# An antibody Fv against a NusG-like domain from Clostridium

A glutamate with an isoleucine one helical turn away marked the site studied here, placing a negative charge beside a greasy surface. The target was a NusG-like N-terminal domain-containing protein from Clostridium, and the binder was an antibody Fv. All structures and all effects on binding came from a structure prediction model, and none was measured.

Target sequence: MYRDFAEQGICENGRTERKRPGMWYVVQTTVGSEKQIAEKLNRVYSEHADPPCFVLLKERTWRREGIYQIGVEPMFPGYIFVDTEDPQRLEENVHRLAGKAQLLMGGQALAIESSEEILFKELLRGDSQHTVRRFLVQANEAGEIVSAEGILGELLGQIVRKRFRKRVVTLEIPFLGKTHQVELSIRVKDDREKTMKEETI

Starting design: VH: EVQLVQSGAEVKKPGASVKVSCEASGYTFDEFSINWVRQATGQGPEWMGWMLAALGLAGYAQKFQGRVTLTGDTSISTAYMELSSLRSEDTAVYYCARRPRYYRDDPYNGFDLWGRGTLVTVSS VL: DIVMTQSPSILSASVGDRVTITCRASQTIDNNLAWYQQKPAEAPKLLIYKASTLQSGVPSRFSGSGSGTEFTLTISSLQPDDFGIYYCQQNLDNITNFGQGTKVEIK

Structure prediction before any mutation:
């Protein structure tokens, strides 16, 4: 097996080269250009089945005439995430975009914190479109949330704002060492909903 | 190779505390929660709580709220269960078991890997 | 909280028998139910998760069915190695608990 090279002496002098597992790096771009710039970056990774560059999205809920409208928007506007083992290749590719995207550490790729990456993966629950979906909740008659699906059920005590009639809760989410107030969408069993095919805001 | 290795048996007096460790190997510790389950002789399993070391989160069965503390150290892939104010009815075998997290393909799997258990005996 | 109730508490059967154990949840848990087998002096072993999915390495004579509040574990042809205690477990969210158990004895 060529996959056994690490066991057969790819390691020099008895030391194993520390392999960087795929990590999530960030690239900054103009707000509103995230999808287009992620697609351009992914073209240089076309040899892979799964494109490594994506926009972290979330569902957005608002109420109109008793029906909950469901749209999608970036969780962190202006940021593209890159799941890669090769940050140098990412640095080269961003440079080729001639200032349409930039690296945050003066030309070096910046990985998000391990705890940030794990939290975002928990919020995503394996979604193939990198979109944080609405969380099903159970609420009592006073509108207090008593349980929720996914990681939200473990974070109920950390909700900083609840707008239940609008089906929105706000959490403080760490990103790049700073805390962000992020609105996440919830749903209740039997909600009347309409999913929008395009972002409207 | 995939295993949970628990610390050895403990004998304690009433009023003391016990701390049981559970070291994971052969899998990515951060991708699973560690759950603690105890079982007294002749009785069924009793779930005590869960812990997700990667995020510093834990939750507890109501019966144990205030007496049990679940923690973990991701740098050594180890979970800990500490039970305080021990009494004779706390005599049991204490198990750690893993459970998949929400971003895995099958996020609501049962407990597919268990430690061998740690006997805690509380006697005067 | 969700209460898990198993029946029967004790079941005597002969090798080759079809054995059925039931588990009832006090409220719907959809398909979030697991079955475990426990032999003396051992940790529980996962047999079935999501009500009906057989865990890797578990013999095909074990099967599970049900959804909502009522669930069944079936052993199609009881073997000598199958004696022990069987537990159901609800795992709808992070808060979980077990049924009281069903002891299967060889007659």
């Amino acid at each position: 097996m060529y996959r056994d090279f690490a066991e057969q002496g790819i390691c020099e002098n008895g030391r194993t080269e520390r392999k960087r597992p795929g990590m999530w790096y960030v690239v900054q771009t103009t707000v509103g250009s995230e999808k287009q710039i992620a697609e351009k970056l992914n073209r240089v990774y076309s040899e892979h089945a799964d494109p490594p560059c994506f926009v972290l999205l979330k569902e957005r809920t608002w109420r109109r005439e008793g029906i909950y409208q469901i749209g999608v928007e970036p969780m962190f506007p202006g940021y593209i995430f890159v799941d890669t083992e090769d940050p140098q290749r990412l640095e080269e590719n961003v440079h080729r975009l001639a200032g349409k995207a930039q690296l945050l550490m003066g030309g070096q790729a910046l990985a998000i914190e391990s705890s940030e990456e794990i939290l975002f993966k928990e919020l995503l629950r394996g979604d193939s479109q990198h979109t944080v979906r609405r969380f099903l909740v159970q609420a009592n008659e006073a509108g207090e949330i008593v349980s929720a699906e996914g990681i939200l059920g473990e974070l109920l005590g950390q909700i900083v704002r609840k707008r239940f009639r609008k089906r929105v809760v706000t959490l403080e989410i760490p990103f790049l060492g700073k805390t962000h107030q992020v609105e996440l969408s919830i749903r209740v069993k039997d909600d009347r909903e309409k999913t929008m095919k395009e972002e409207t805001i | 190779e995939v295993q949970l290795v628990q610390s050895g048996a403990e004998v304690k007096k009433p009023g003391a505390s016990v701390k049981v460790s559970c070291e994971a190997s052969g899998y990515t510790f951060d991708e699973f929660s560690i759950n603690w389950v105890r079982q007294a002789t002749g009785q069924g399993p009793e779930w005590m709580g869960w812990m997700l070391a990667a995020l510093g989160l834990a939750g507890y069965a109501q019966k144990f709220q205030g007496r049990v503390t679940l923690t973990g150290d991701t740098s050594i892939s180890t979970a800990y269960m500490e039970l305080s104010s021990l009494r004779s009815e706390d005599t049991a075998v204490y198990y750690c078991a893993r459970r998949p997290r929400y971003y895995r393909d099958d996020p609501y799997n049962g407990f597919d890997l268990w430690g061998r258990g740690t006997l805690v005996t509380v006697s005067s | 909280d969700i209460v898990m109730t198993q029946s029967p508490s004790i079941l005597s059967a002969s090798v080759g028998d079809r054995v059925t154990i039931t588990c009832r949840a006090s409220q719907t848990i959809d398909n979030n139910l697991a079955w475990y087998q426990q032999k003396p002096a051992e940790a529980p072993k996962l047999l079935i998760y999501k009500a009906s999915t057989l865990q890797s390495g578990v013999p095909s004579r074990f099967s599970g069915s049900g959804s909502g509040t009522e669930f069944t574990l079936t052993i199609s042809s009881l073997q000598p190695d199958d004696f022990g205690i069987y537990y159901c477990q609800q795992n709808l969210d992070n808060i979980t608990n077990f049924g009281q158990g069903t002891k299967v004895e060889i007659k």

Numbering ran sequentially along each chain. Binder residues are labelled heavy or light, and all others belong to the target.

The glutamate, E122, shared a helical stretch with S115, I118, L119 and K121. A second helical stretch supplied I151, E154 and L155, while R125 and G150 lay in loops. Each variant was built on the best design so far, the incumbent, and compared with it.

## The CDR-H2 leucines

The first variant was heavy L55N+Y103R. Heavy L55, in CDR-H2, had rested on S115, I118 and L119, and heavy Y103, in CDR-H3, on K121 and E122. The pair was predicted to weaken binding greatly, and the model could not place the Fv reliably. Asparagine probably suited the hydrophobic patch poorly, and arginine brought positive charge near K121, but either swap could have been responsible.

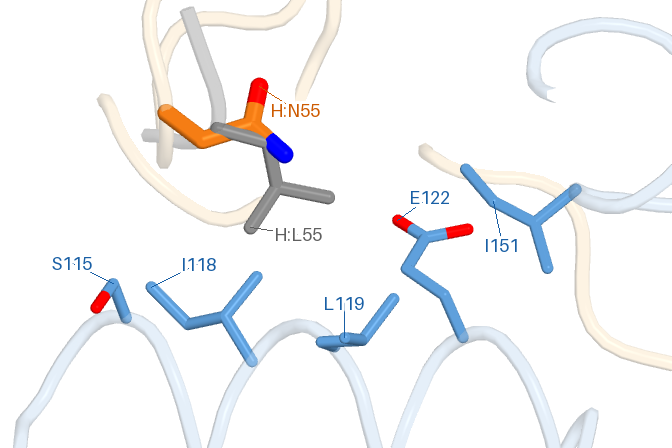
Heavy L55N near target S115, I118 and L119, with the old side chain in gray, the new one in orange and target residues in blue. In every panel, a dashed line is a polar contact in that particular model; the text goes by what most predictions agree on, which may be fewer bonds.

Heavy L55Y+Y108W changed the same leucine over I118 and L119, along with a CDR-H3 tyrosine that had no lasting contact. Computed binding went down steeply, leaving no dependable pose. A tyrosine ring may have been too bulky for the leucine's place, although the tryptophan could also have disturbed CDR-H3.

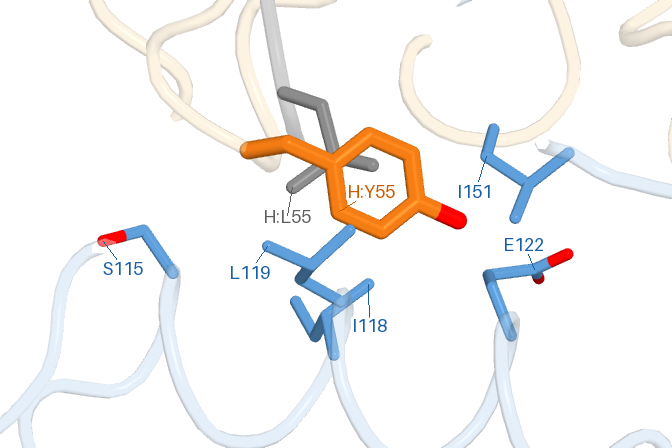
Heavy L55Y beside target S115, I118 and L119.

Next came heavy D30A+L57A. Heavy D30, in CDR-H1, had touched I118, and heavy L57, in CDR-H2, had covered I151 and L155. A large loss of binding was predicted, with the Fv's position uncertain. Trimming leucine to alanine plausibly removed hydrophobic packing, though the aspartate's share could not be separated.

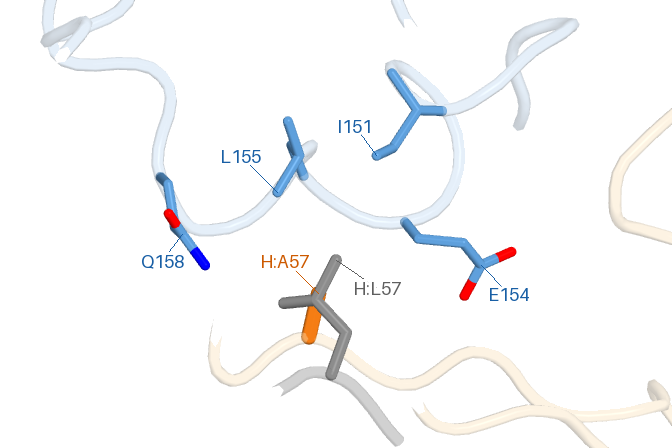
Heavy L57A facing target I151, E154 and L155.

## CDR-H3 over K121 and E122

In heavy L52E+Y103F, the CDR-H2 leucine had only grazed E122, while the tyrosine had lain against K121 and E122. These swaps were predicted to diminish binding severely, and no trustworthy complex emerged. A new carboxylate near E122 may have been repelled, so the result did not establish whether the tyrosine's hydroxyl mattered.

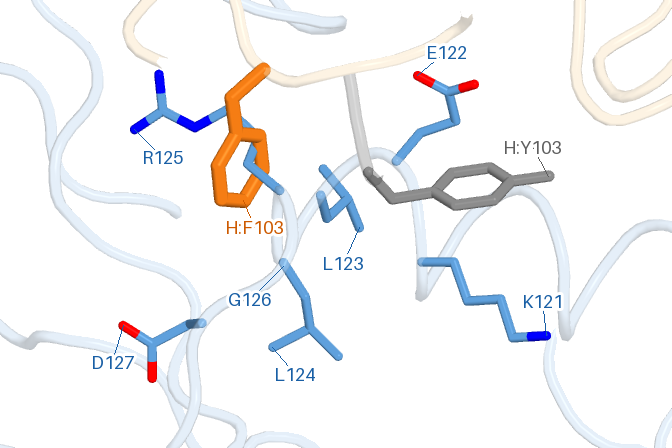
Heavy Y103F near target K121, E122 and R125.

Heavy R101N+Y103E replaced that tyrosine again, together with the arginine that had formed a salt bridge to E122. Computed binding fell far below the incumbent's, and the pose became unreliable. Removing a positive charge and adding a negative one probably made the loop a poor partner for E122.

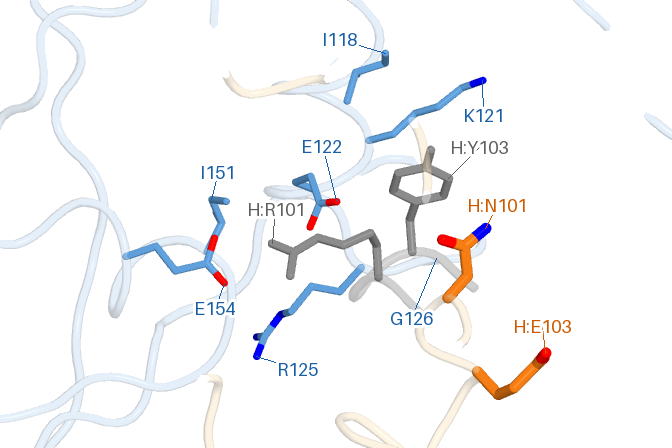
Heavy R101N+Y103E with target K121, E122 and E154.

Heavy Y103D changed only the residue lying over K121 and E122. It was predicted to weaken binding sharply. The model found no convincing placement, which suggested that any attraction between aspartate and K121 could not make up for the lost ring.

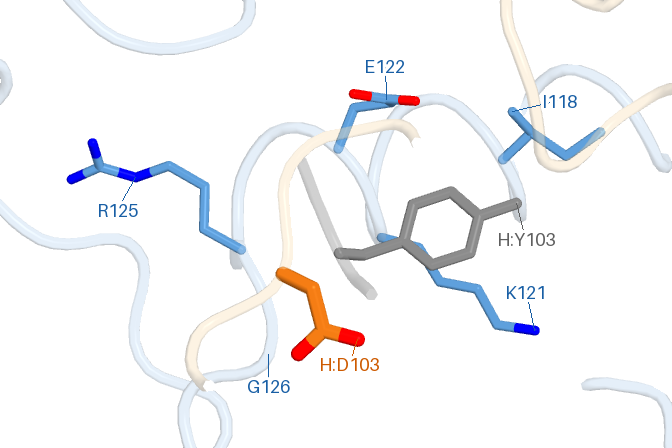
Heavy Y103D beside target K121 and E122.

Heavy Y103N put a neutral amide at the same contact with K121 and E122. Computed binding went down by a wide margin, again without a settled pose. Charge alone therefore seemed an insufficient explanation for the aspartate result. More likely, neither short side chain could match a broad ring lying along the lysine and glutamate side chains.

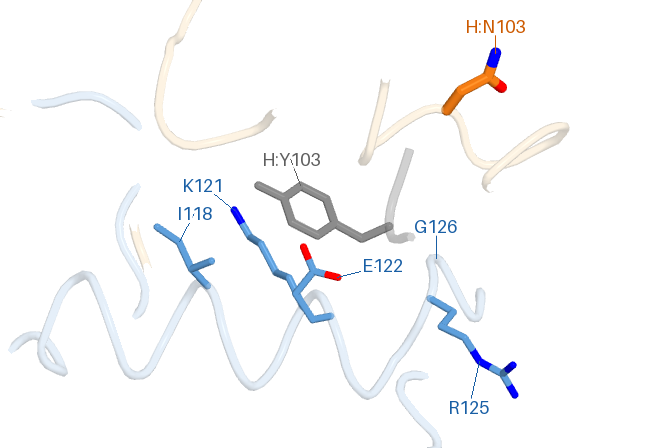
Heavy Y103N beside target K121 and E122.

## The patch around I118

The starting design was still the incumbent when heavy L55M replaced the leucine on S115, I118 and L119. The prediction was for much weaker binding, with no reliable docking. Methionine is hydrophobic too, but unbranched and more flexible, so this position appeared to depend on leucine's shape as well as its greasiness.

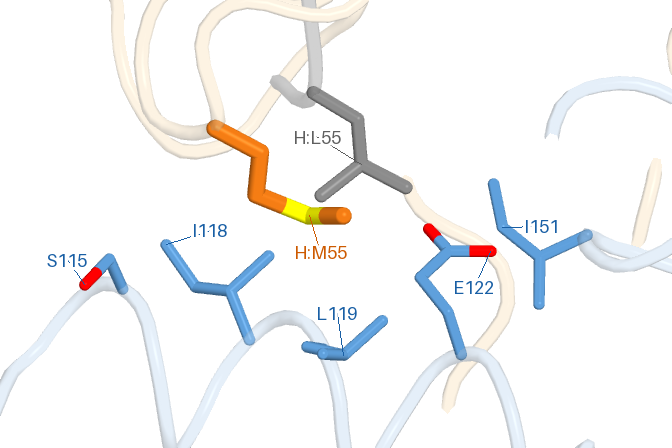
Heavy L55M against target S115, I118 and L119.

Heavy A54I enlarged the neighbouring residue, whose methyl group had touched only I118. This swap was predicted to boost binding greatly, and the variant became the incumbent. The isoleucine kept I118 and also reached S114 and S115. Its branched side chain probably covered helix surface that alanine had left exposed.

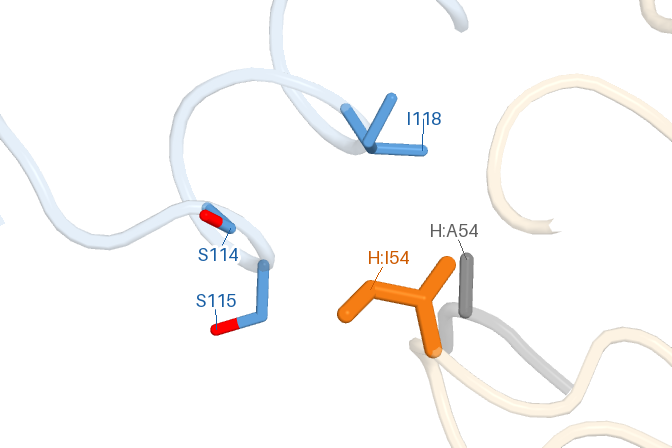
Heavy A54I with target S114, S115 and I118.

## The E154 side and the edges of the site

Heavy W50N+Y102L was built on the design carrying heavy I54. Heavy W50, in CDR-H2, had leaned on E154. Heavy Y102, in CDR-H3, had touched R125, G150, I151 and E154, with a hydrogen bond to E154 and a backbone hydrogen bond to E122. Computed binding dropped heavily, and the model lost confidence in the complex. Giving up both aromatic rings probably stripped much of the packing around E154, but their separate roles remained unknown.

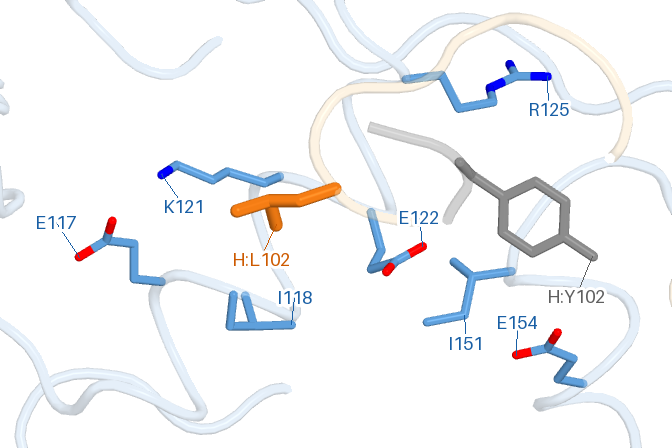
Heavy Y102L near target E122, R125, I151 and E154.

Heavy T28N+F32Y altered two CDR-H1 residues, neither in steady contact with the target. Computed binding went up, and both swaps passed into the incumbent. The new side chains made no steady contact either, and heavy Y102 lost its contact with R125. The contacts did not explain this gain.

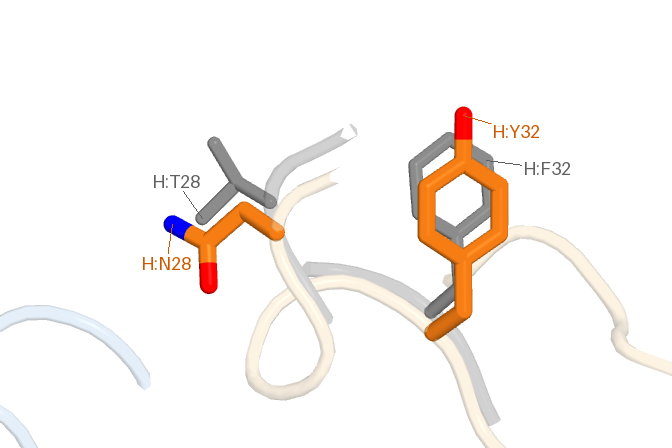
Heavy T28N+F32Y, with no target residue close enough to be drawn.

The next variant combined heavy L52F with light L92T, in CDR-L3. Neither leucine had a persistent target contact in the incumbent. Together the swaps were predicted to strengthen binding, and both were kept. The pose shifted, and heavy F52 settled against I118 and E122, while light T92 made no steady contact. The ring plausibly filled space along the helix, although the gain could be credited only to the pair.

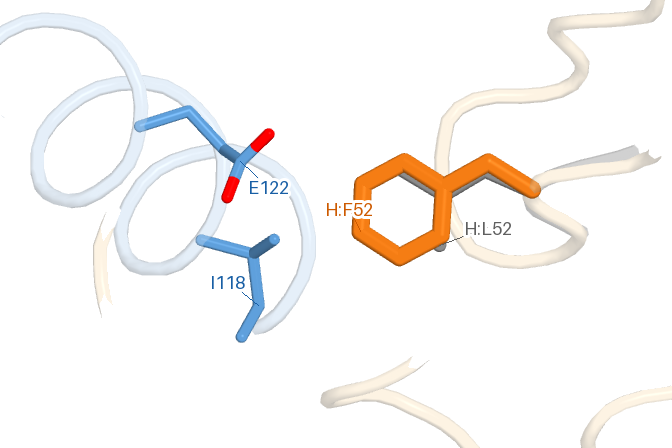
Heavy L52F next to target I118 and E122.

## Around E122 and the hydrophobic patches

Heavy F52A+R101S removed the ring on I118 and E122 and the arginine, which by then formed salt bridges to both E122 and E154. The variant was predicted to diminish binding drastically and had no credible pose. Lost packing and lost charge pairing were both plausible causes.

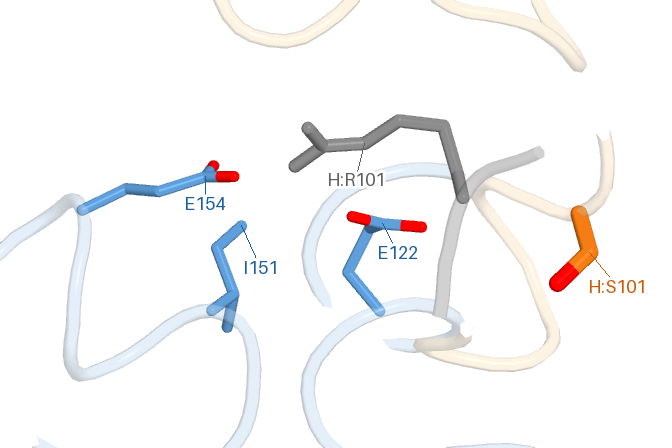
Heavy R101S among target E122, I151 and E154.

Heavy L55Y was then tried alone, at the leucine still seated on S115, I118 and L119. Computed binding went down a long way, and the Fv could not be positioned with confidence. In this background the tyrosine was enough to cause the loss, consistent with a snug site that suited leucine's shape.

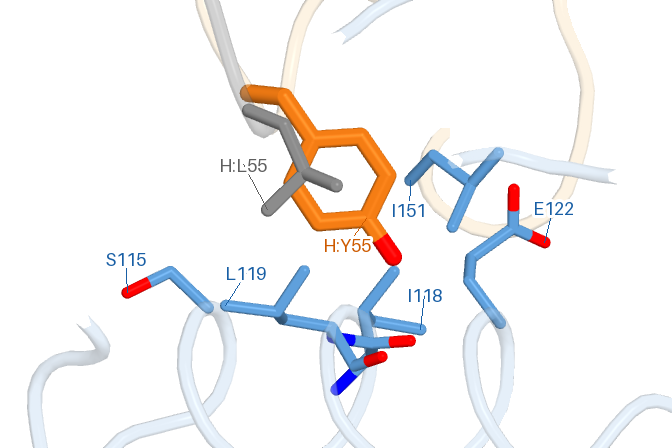
Heavy L55Y at target S115, I118 and L119.

In heavy L57F+Y103D, the leucine had been touching L155. The tyrosine had spanned I118, K121 and E122, with a backbone hydrogen bond to E122. Binding was predicted to weaken greatly, and the pose was again uncertain. Heavy Y103D had already caused a large loss alone, so little could be inferred about the phenylalanine.

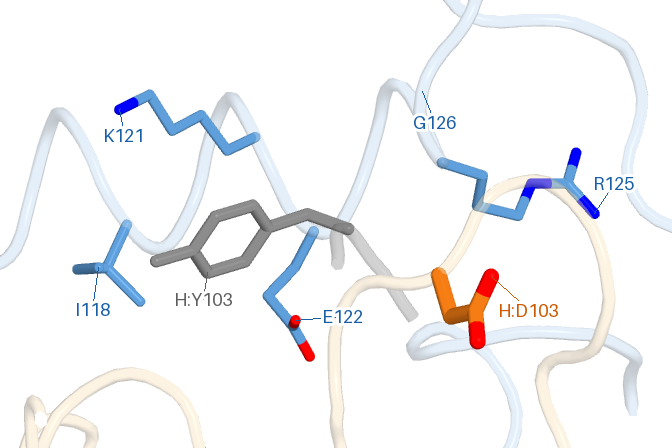
Heavy Y103D near target I118, K121 and E122.

## The whole interface

The best design carried heavy T28N+F32Y+L52F+A54I and light L92T. It was predicted to bind far more strongly than the start, with a confidently modelled interface.

Final design: VH: EVQLVQSGAEVKKPGASVKVSCEASGYNFDEYSINWVRQATGQGPEWMGWMFAILGLAGYAQKFQGRVTLTGDTSISTAYMELSSLRSEDTAVYYCARRPRYYRDDPYNGFDLWGRGTLVTVSS VL: DIVMTQSPSILSASVGDRVTITCRASQTIDNNLAWYQQKPAEAPKLLIYKASTLQSGVPSRFSGSGSGTEFTLTISSLQPDDFGIYYCQQNTDNITNFGQGTKVEIK

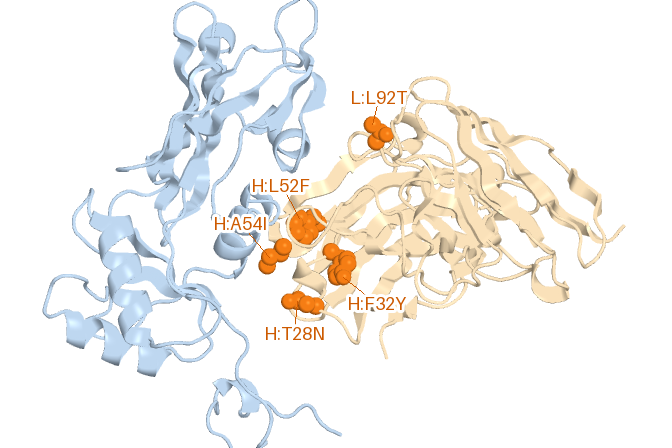
The final complex, with the target in pale blue, the binder in pale orange and side chains that differ from the start as orange spheres.

The predictions favored branched hydrophobic side chains on the patch around I118: isoleucine at heavy 54 and leucine at heavy 55, the best-supported choices along with tyrosine at heavy 103 over I118, K121 and E122. Paired swaps gave less direct support for phenylalanine at heavy 52, leucine at heavy 57 against L155, and arginine at heavy 101 bridging E122 and E154. The same held for the aromatic heavy W50, on E154, and heavy Y102, on E122, G150 and I151. Light N94 also touched E154 but was never varied.

The predictions argued against methionine or tyrosine at heavy 55 and short polar or acidic residues at heavy 103. More tentatively, they disfavored acid near E122 and loss of the arginine. Overall, they favored keeping that charge pairing and its surrounding rings while extending hydrophobic cover along the I118 helix.